# Side-chain swaps in a minibinder against a HIT domain-containing protein

The target was a HIT domain-containing protein from Anaerolineae.

Target sequence: MNQKYKSMIYERVDLARKGETKTVISKMDTGWLVLGDNQNIPGYCVFLSDPVVENIHSLEINQRTKFMKEMTIAGEALQKAVGARLINYSILGNADIGLHVHIHPRYEWEDEKFKTKNPFKYYWENVEPIDFDYEKHKDLIIKIKTELERIYK

Starting binder sequence: GELSAEEILEFLVRFLGEHVLEYSYNPADISRISWAIHQAVEKMAREGMSYEEIYEEVASQLESPVARAILDDFMEALYEEARRRAQ

Predicted structure:
């Protein structure tokens, strides 16, 4: 369990660096693209800054620019891989200190009650959790990584 | 007065929609607490459970301090709402 002074973001990056997590899609120059631990929105990803900094403004402007570029490249790869209508990017960090981006694909087939709402609505509206499972989600990881490699390097 | 199962679930959705982002944007935490409460309330409707029994049932499923904080605050709000209706 993470202490209040040490966020789960630092732990997630540490585990990614050690190769001790199965959610990693790709190491990018400014961070780690990982599949989210919850998959109720299929293809939900997180882009974790590496090195871990408190927020986007902690990055010097050139690094900030590259981080934002890589975030959008990851989102494009995701959109193509899963056939998403839109990609939602959320840079928050109020409770989970450490720069990271929630990257949520949004789909034409979404239930009408969710289509116009922020993606976090899915998580409290009486929806049974779908946890990440490597055997179930490994093909999705491969598909996203393949698109990412086609677009970027 | 007691809130029905349906009323508790409606209150949960409203509570989380108003407050959960004050605690976490981690989908795993949000989803786990929301679903655990939902299942406990359905059990209450079938078997008759006190609010304390709902709390204990849900709390036993939570590993995250953030999820526990959300549960604690939700149960406090729920208890106050139930008390208000009993008047």
């Amino acid at each position: 369990m993470n202490q209040k002074y040490k966020s789960m973001i630092y732990e997630r990056v540490d585990l990614a660096r050690k190769g001790e997590t199965k959610t990693v899609i790709s190491k990018m120059d400014t961070g780690w693209l990982v599949l989210g631990d919850n998959q109720n929105i299929p293809g939900y990803c997180v882009f974790l800054s590496d090195p871990v900094v408190e927020n986007i403004h902690s990055l010097e402007i050139n690094q900030r620019t590259k981080f934002m570029k890589e975030m959008t490249i990851a989102g494009e790869a995701l959109q193509k891989a899963v056939g998403a209508r839109l990609i939602n990017y959320s840079i928050l960090g109020n409770a989970d200190i450490g720069l990271h981006v929630h990257i949520h694909p949004r789909y034409e087939w979404e239930d009408e009650k969710f289509k116009t709402k922020n993606p976090f609505k899915y998580y409290w509206e009486n929806v049974e959790p779908i946890d990440f499972d490597y055997e179930k989600h490994k093909d999705l990881i491969i598909k996203i990584k393949t698109e990412l490699e086609r677009i970027y390097k | 007065g007691e809130l029905s199962a349906e009323e508790i679930l409606e209150f949960l959705v409203r509570f989380l929609g108003e407050h959960v982002l004050e605690y976490s944007y981690n989908p795993a935490d949000i989803s786990r607490i929301s679903w655990a409460i939902h299942q406990a309330v359905e059990k209450m409707a079938r078997e008759g459970m006190s609010y304390e029994e709902i709390y204990e049932e849900v709390a036993s499923q939570l590993e995250s301090p953030v999820a526990r904080a959300i549960l604690d605050d939700f149960m406090e709000a729920l208890y106050e709402e139930a008390r208000r209706r009993a008047q």

All structures and changes in binding described here came from computation, and none was measured.

## Binder helices 1 and 2

In step 1, the G17Y/H38T variant was predicted to lose affinity relative to the starting design, which served as the first template. Binder G17, in helix 1, had only grazed target W124, whereas H38, in helix 2, had packed against target N126 and hydrogen-bonded to it. The variant could not be placed reliably on the target. Tyrosine may have been too bulky at position 17, or threonine too short to reach N126. The template was retained.

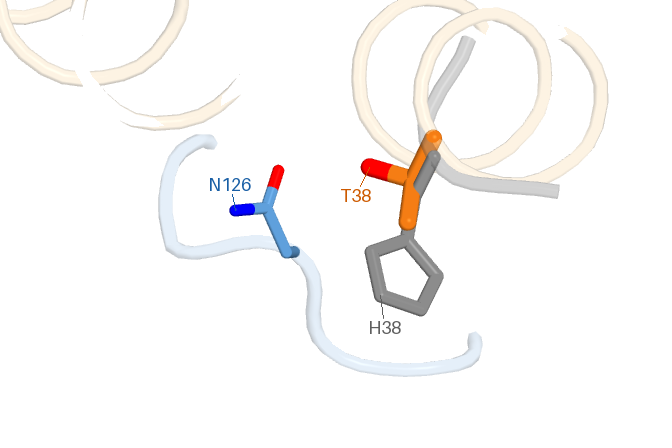
The H38T swap is shown near target N126, with the old side chain in gray, the new one in orange and the target's residues in blue. The close-ups each come from a single predicted structure, whose polar contacts are dashed; the discussion ignores those that don't recur across predictions.

The L16E/P27R variant of step 2 was expected to bind less strongly than the template and was set aside. Binder L16 had rested on target W124, and P27, at the start of helix 2, had sat against target N38, Y44 and Y123. No dependable binding mode emerged. Both swaps put a charge where a nonpolar side chain had met aromatic rings, so either could have cost hydrophobic contact.

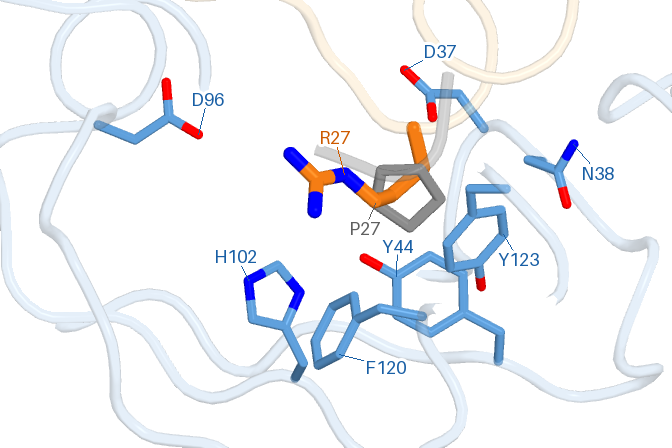
The P27R swap is shown with target D37, N38, Y44, D96, H102, F120 and Y123.

After S31L/R32D in step 3, the computed affinity was far lower, and the template stood. In binder helix 2, S31 had packed against target P129, while R32 had lightly brushed P129 and D131. The variant's position on the target was uncertain. Leucine may have overfilled a space suited to serine, and aspartate may have been repelled by target D131.

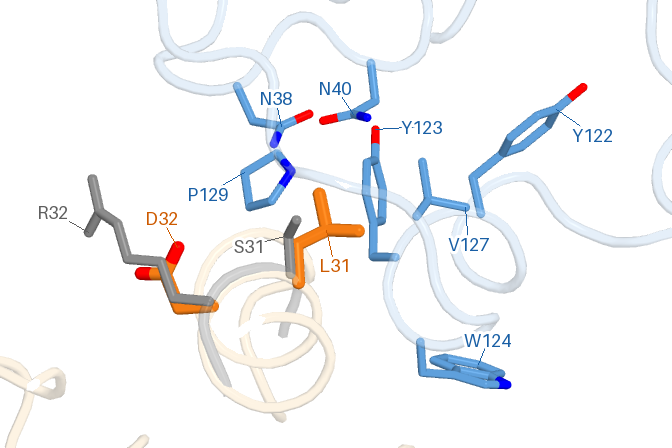
The S31L/R32D variant is laid onto the earlier design's pose, with target N38, N40, Y122, Y123, W124, V127 and P129.

Step 4 set E42Q against the template, and predicted binding was roughly a tie. Neither glutamate nor glutamine at this position, further along binder helix 2, made a persistent contact with the target. Removing the charge while preserving the shape apparently mattered little in this background, and E42 was kept.

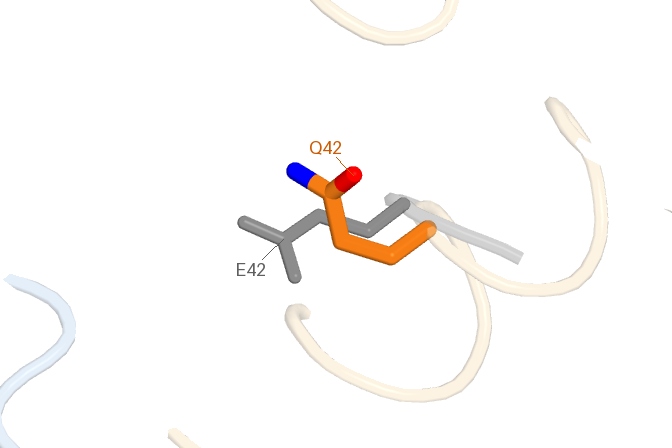
The E42Q swap is shown, with no target residue close enough to be drawn.

## The binder's helix–loop–helix face

Carrying L16N/Y25I in step 5, the modelled complex appeared less stable than that of the template, which was retained. Binder L16 had covered target W124, and Y25, in the loop between helices 1 and 2, had lain against target L92, H102 and F120. The variant found no well-defined placement. Asparagine offers an indole ring little nonpolar surface, and isoleucine lacks both the reach and the polar group of tyrosine, so either swap may have contributed.

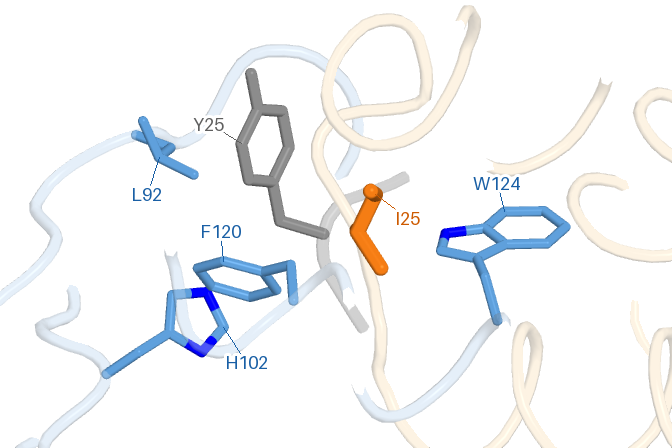
The Y25I swap is shown with target L92, H102, F120 and W124.

The main point about S31D/R32M, in step 6, was that it greatly weakened the predicted interaction. The contact of binder S31 with target P129, and the glancing approach of R32 to P129 and D131, gave way to an unresolved binding mode. The template was unchanged. As in step 3, position 31 had grown and position 32 had lost its positive charge. A need for a small residue at the former, a cation at the latter, or both would fit the two results.

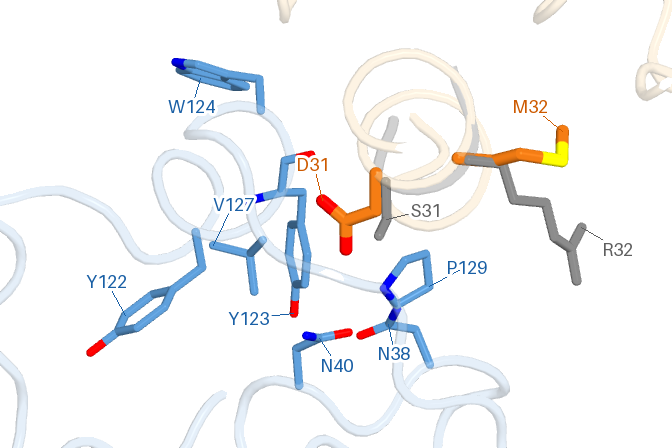
The S31D/R32M variant is laid onto the earlier design's pose, with target N38, N40, Y122, Y123, W124, V127 and P129.

In step 7, the A28L/S34P variant lost predicted affinity and was dropped. Binder A28 had been in marginal contact with target N38, while S34 had packed on target W124 and hydrogen-bonded to its backbone. No trustworthy model of the complex was obtained. Proline has no hydroxyl and tends to disrupt the middle of a helix, which made S34P a plausible cause, although the larger residue at position 28 could not be excluded.

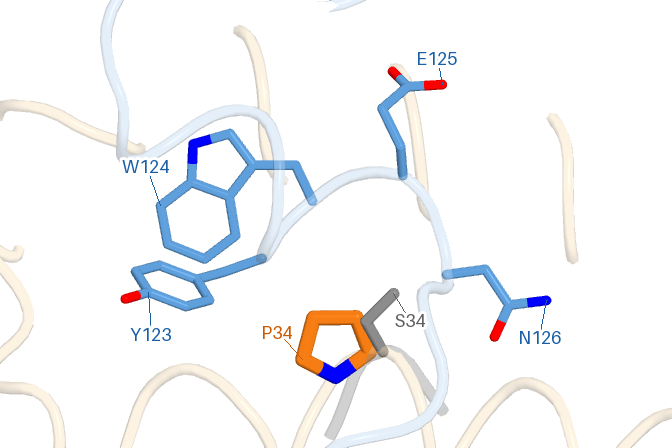
The S34P swap is shown with target Y123, W124, E125 and N126.

The I30L/D73E variant of step 8 was predicted to bind more strongly, and it became the template. In binder helix 2, I30 had packed against target Y123 and W124, whereas L30 packed against Y123 alone. Position 73, in helix 4, had no lasting target contact with either residue. Elsewhere, binder A28 came to rest on target D37, and S34 gained a hydrogen bond to the backbone of target E125. Leucine suits helices better than β-branched isoleucine and may have let helix 2 settle differently, but its effect was not separated from that of D73E.

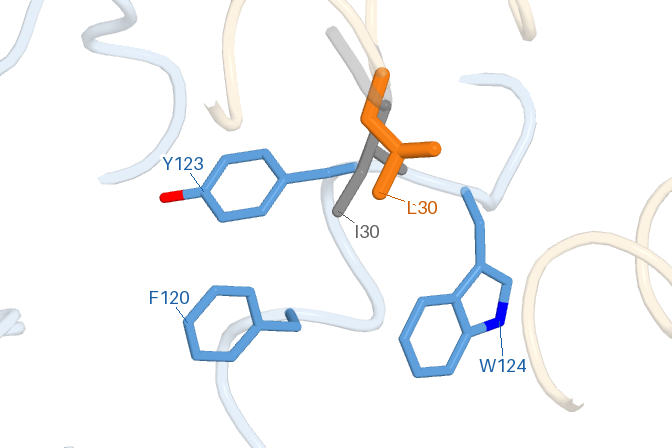
The I30L swap is shown with target F120, Y123 and W124.

## The loop and its flanking helices

After L21E/Y25H in step 9, the expected affinity was lower, and neither swap was kept. In the new template, binder loop residue L21 packed on target L92, and Y25 only skimmed target D96. The variant could not be positioned with confidence. Glutamate would be a poor partner for the nonpolar L92, although histidine at position 25 may also have played a part.

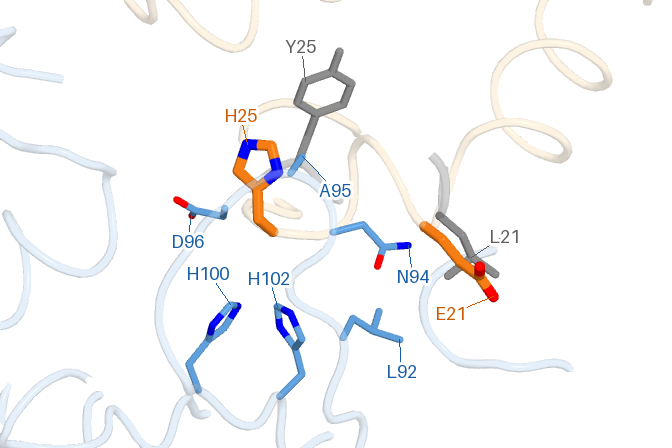
The Y25H and L21E swaps are shown with target L92, N94, A95, D96, H100 and H102.

Step 10 compared L16N/H38T with the template, and the template held a large advantage in predicted binding. Binder L16 had packed on target W124 and H38 on target N126, and the variant had no clear binding mode. Each swap had already appeared, with a different partner, in a variant that fared worse. The recurrence suggested that these contacts mattered, though neither swap was tested alone.

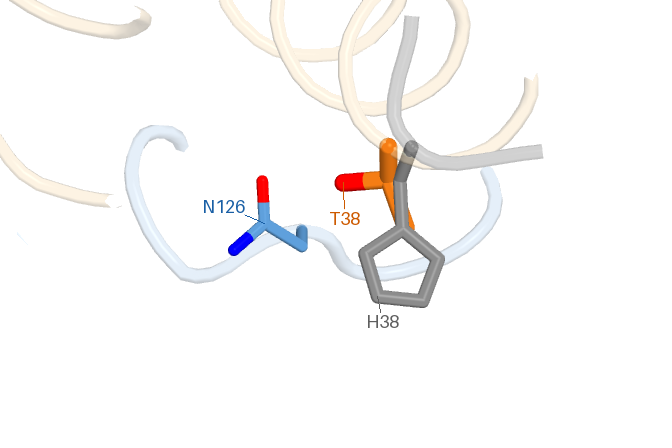
The H38T swap is shown with target N126.

Carrying P27I/A28R in step 11, the computed complex appeared about as stable as that of the template. Binder P27 had packed on target Y44 and Y123, and I27 reached N38 and F120 as well. R28 preserved the contact of A28 with target D37 and extended to D131, without forming a salt bridge to either. Binder Y25 also settled against target D96. The start of helix 2 thus seemed to tolerate larger side chains, but the added contacts brought no evident benefit, and the swaps were not adopted.

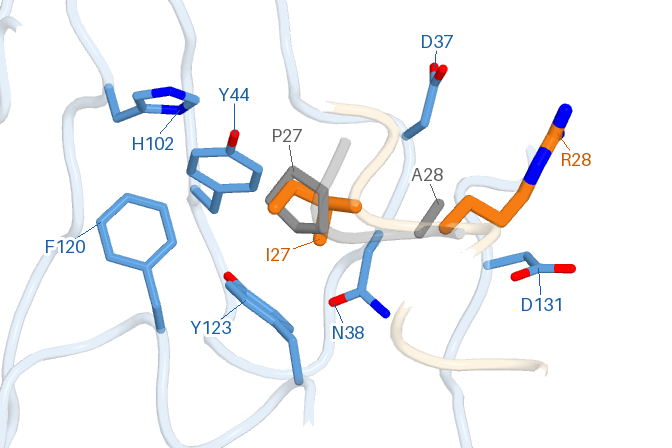
The P27I and A28R swaps are shown with target D37, N38, Y44, H102, F120, Y123 and D131.

The notable feature of L16S/P27S, in step 12, was that it sharply weakened the modelled interaction, leaving the template in place. Binder L16 had leaned on target W124 and P27 on target Y44 and Y123. With serine at both positions, no reliable placement remained. A small polar residue would cover these rings poorly. That reading agreed with the tolerance of isoleucine at position 27 and with the decline of every variant that made position 16 polar.

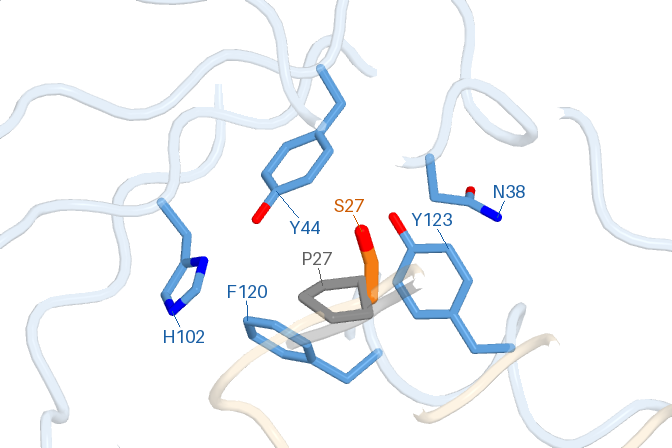
The P27S swap is shown with target N38, Y44, H102, F120 and Y123.

## The binder loop and the end of helix 1

In step 13, the S24M variant was computed to lose affinity and was not carried forward. Binder S24 had packed on target A95, whereas M24 lay against target F120. Binder P27 gained contact with target H102, but S31 left target P129, and S34 lost its hydrogen bond to the backbone of target E125. Accommodating the long side chain in the loop may have shifted helix 2, so that new nonpolar contacts came at the expense of existing interactions.

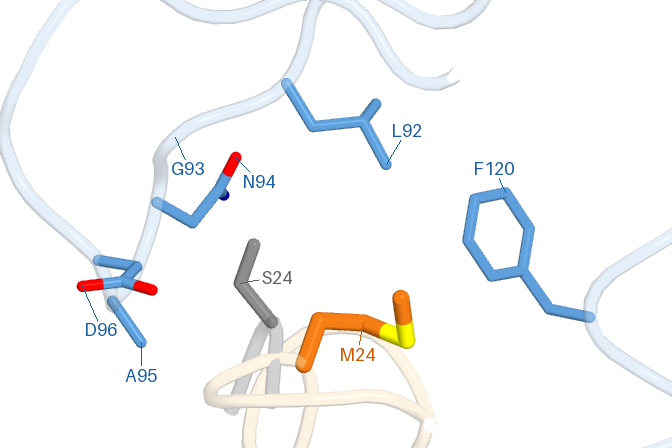
The S24M swap is shown with target L92, G93, N94, A95, D96 and F120.

The Y25D variant of step 14 was expected to bind more strongly and replaced the template. Binder Y25 had made only a fleeting contact with target D96. D25 packed against target L92, D96 and H102 and formed hydrogen bonds to H100, H102 and the backbone of G93, while its own backbone bonded to D96. A short carboxylate is well suited to accepting hydrogen bonds from histidines and backbone amides. This network apparently outweighed both the nearby like charge of D96 and the loss of contact between binder A28 and target D37.

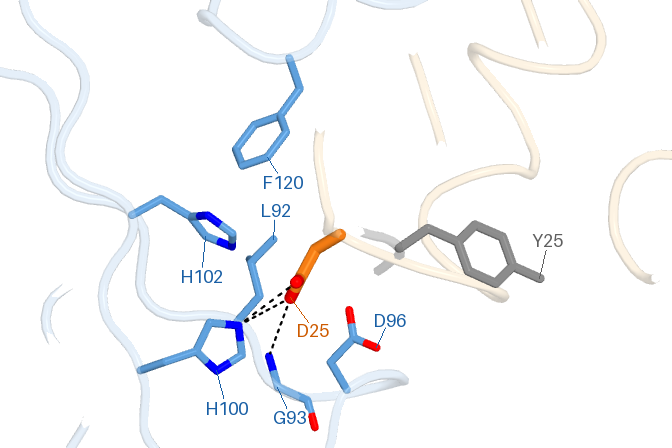
The Y25D swap is shown with target L92, G93, D96, H100, H102 and F120.

After G17P/E22D in step 15, the predicted affinity was far higher, and this variant became the template. Binder P17 packed on target W124, which glycine had scarcely reached, while loop position 22 stayed in slight contact with target A95. Binder S24 gained a hydrogen bond to target D96, A28 returned to target D37, and L30 met target F120, although D25 no longer packed on D96. Proline may have supplied a compact nonpolar surface, unlike the bulky tyrosine of step 1, and restrained the approach to the loop. E22D may also have shaped the loop, so the gain belonged to the pair.

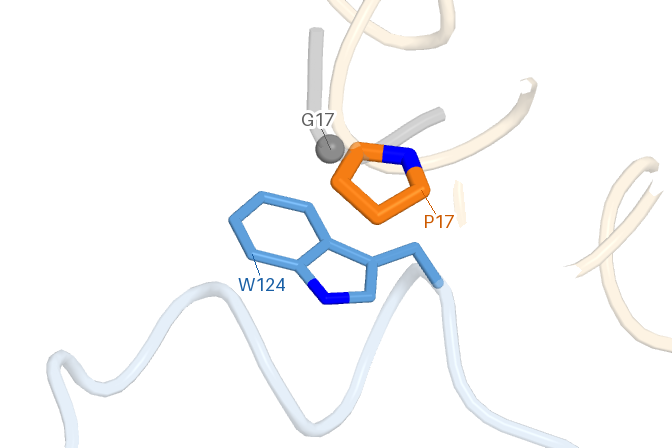
The G17P swap is shown with target W124.

In step 16, N26D was compared with the template, and predicted binding strongly favored the template, which was kept. Binder N26 had packed on target M8, whereas D26 formed a salt bridge with target R12. Binder L21 gained contact with target W124, D25 packed on target D96 again, and the hydrogen bond from S34 moved from the backbone of target Y123 to that of W124. Binder S24 lost its bond to D96, and A28 left target D37. Another negative charge beside D25, near the target's aspartates, may have rearranged the loop at a cost the salt bridge could not repay.

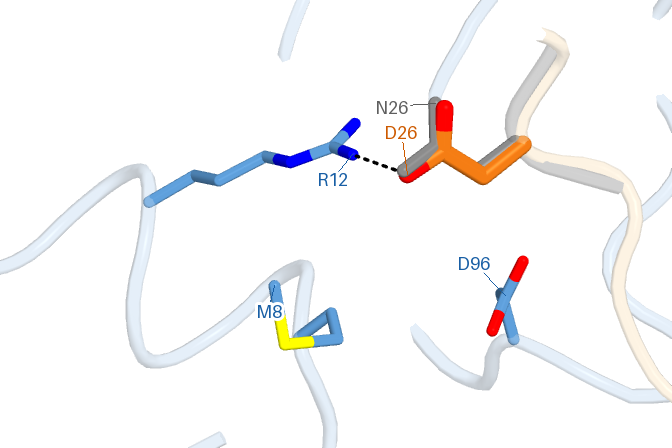
The N26D swap is shown with target M8, R12 and D96.

## The interface as a whole

The best design was the template from step 15, carrying G17P/E22D/Y25D/I30L/D73E. It was predicted to bind far better than the starting design, with a confidently modelled interface.

Final binder sequence: GELSAEEILEFLVRFLPEHVLDYSDNPADLSRISWAIHQAVEKMAREGMSYEEIYEEVASQLESPVARAILDEFMEALYEEARRRAQ

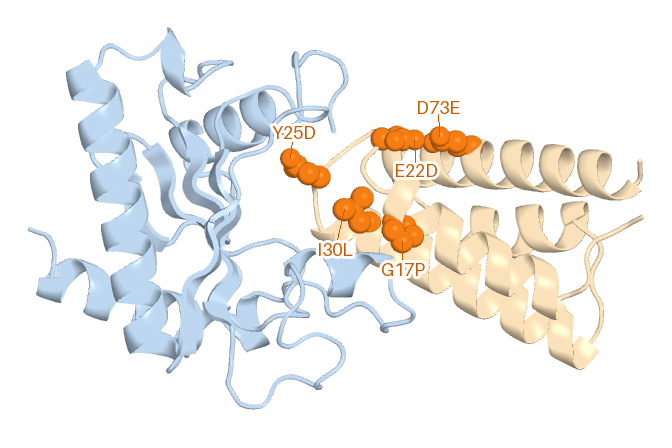
The whole final complex is shown with the target in pale blue, the binder in pale orange and the side chains that differ from the start as orange spheres.

The predictions favored nonpolar cover for the target's aromatic residues. Binder L16, P17 and V20 lay on target W124, L21 and L30 on F120, and P27 and L30 on Y123, with P27 also meeting Y44. In the binder loop, they favored aspartate at position 25, facing target H100, H102 and G93. Beside it, the small S24 bonded to target D96 and the neutral N26 rested on target M8. These loop preferences were the best supported, since each came from a single swap.

Along binder helix 2, the favored design placed S31 against target P129, R32 in a salt bridge with D131, and S34 in a hydrogen bond to the backbone of Y123. Binder W35, which was never varied, spanned target N126 to P129, while H38, Q39 and E42 surrounded N126.

The predictions disfavored methionine at binder position 24 and a negative charge at 26. On the weaker evidence of paired swaps, they also disfavored polar residues at 16, 21 and 27, tyrosine at 17, proline at 34, threonine at 38, and enlarging 31 while removing the positive charge at 32.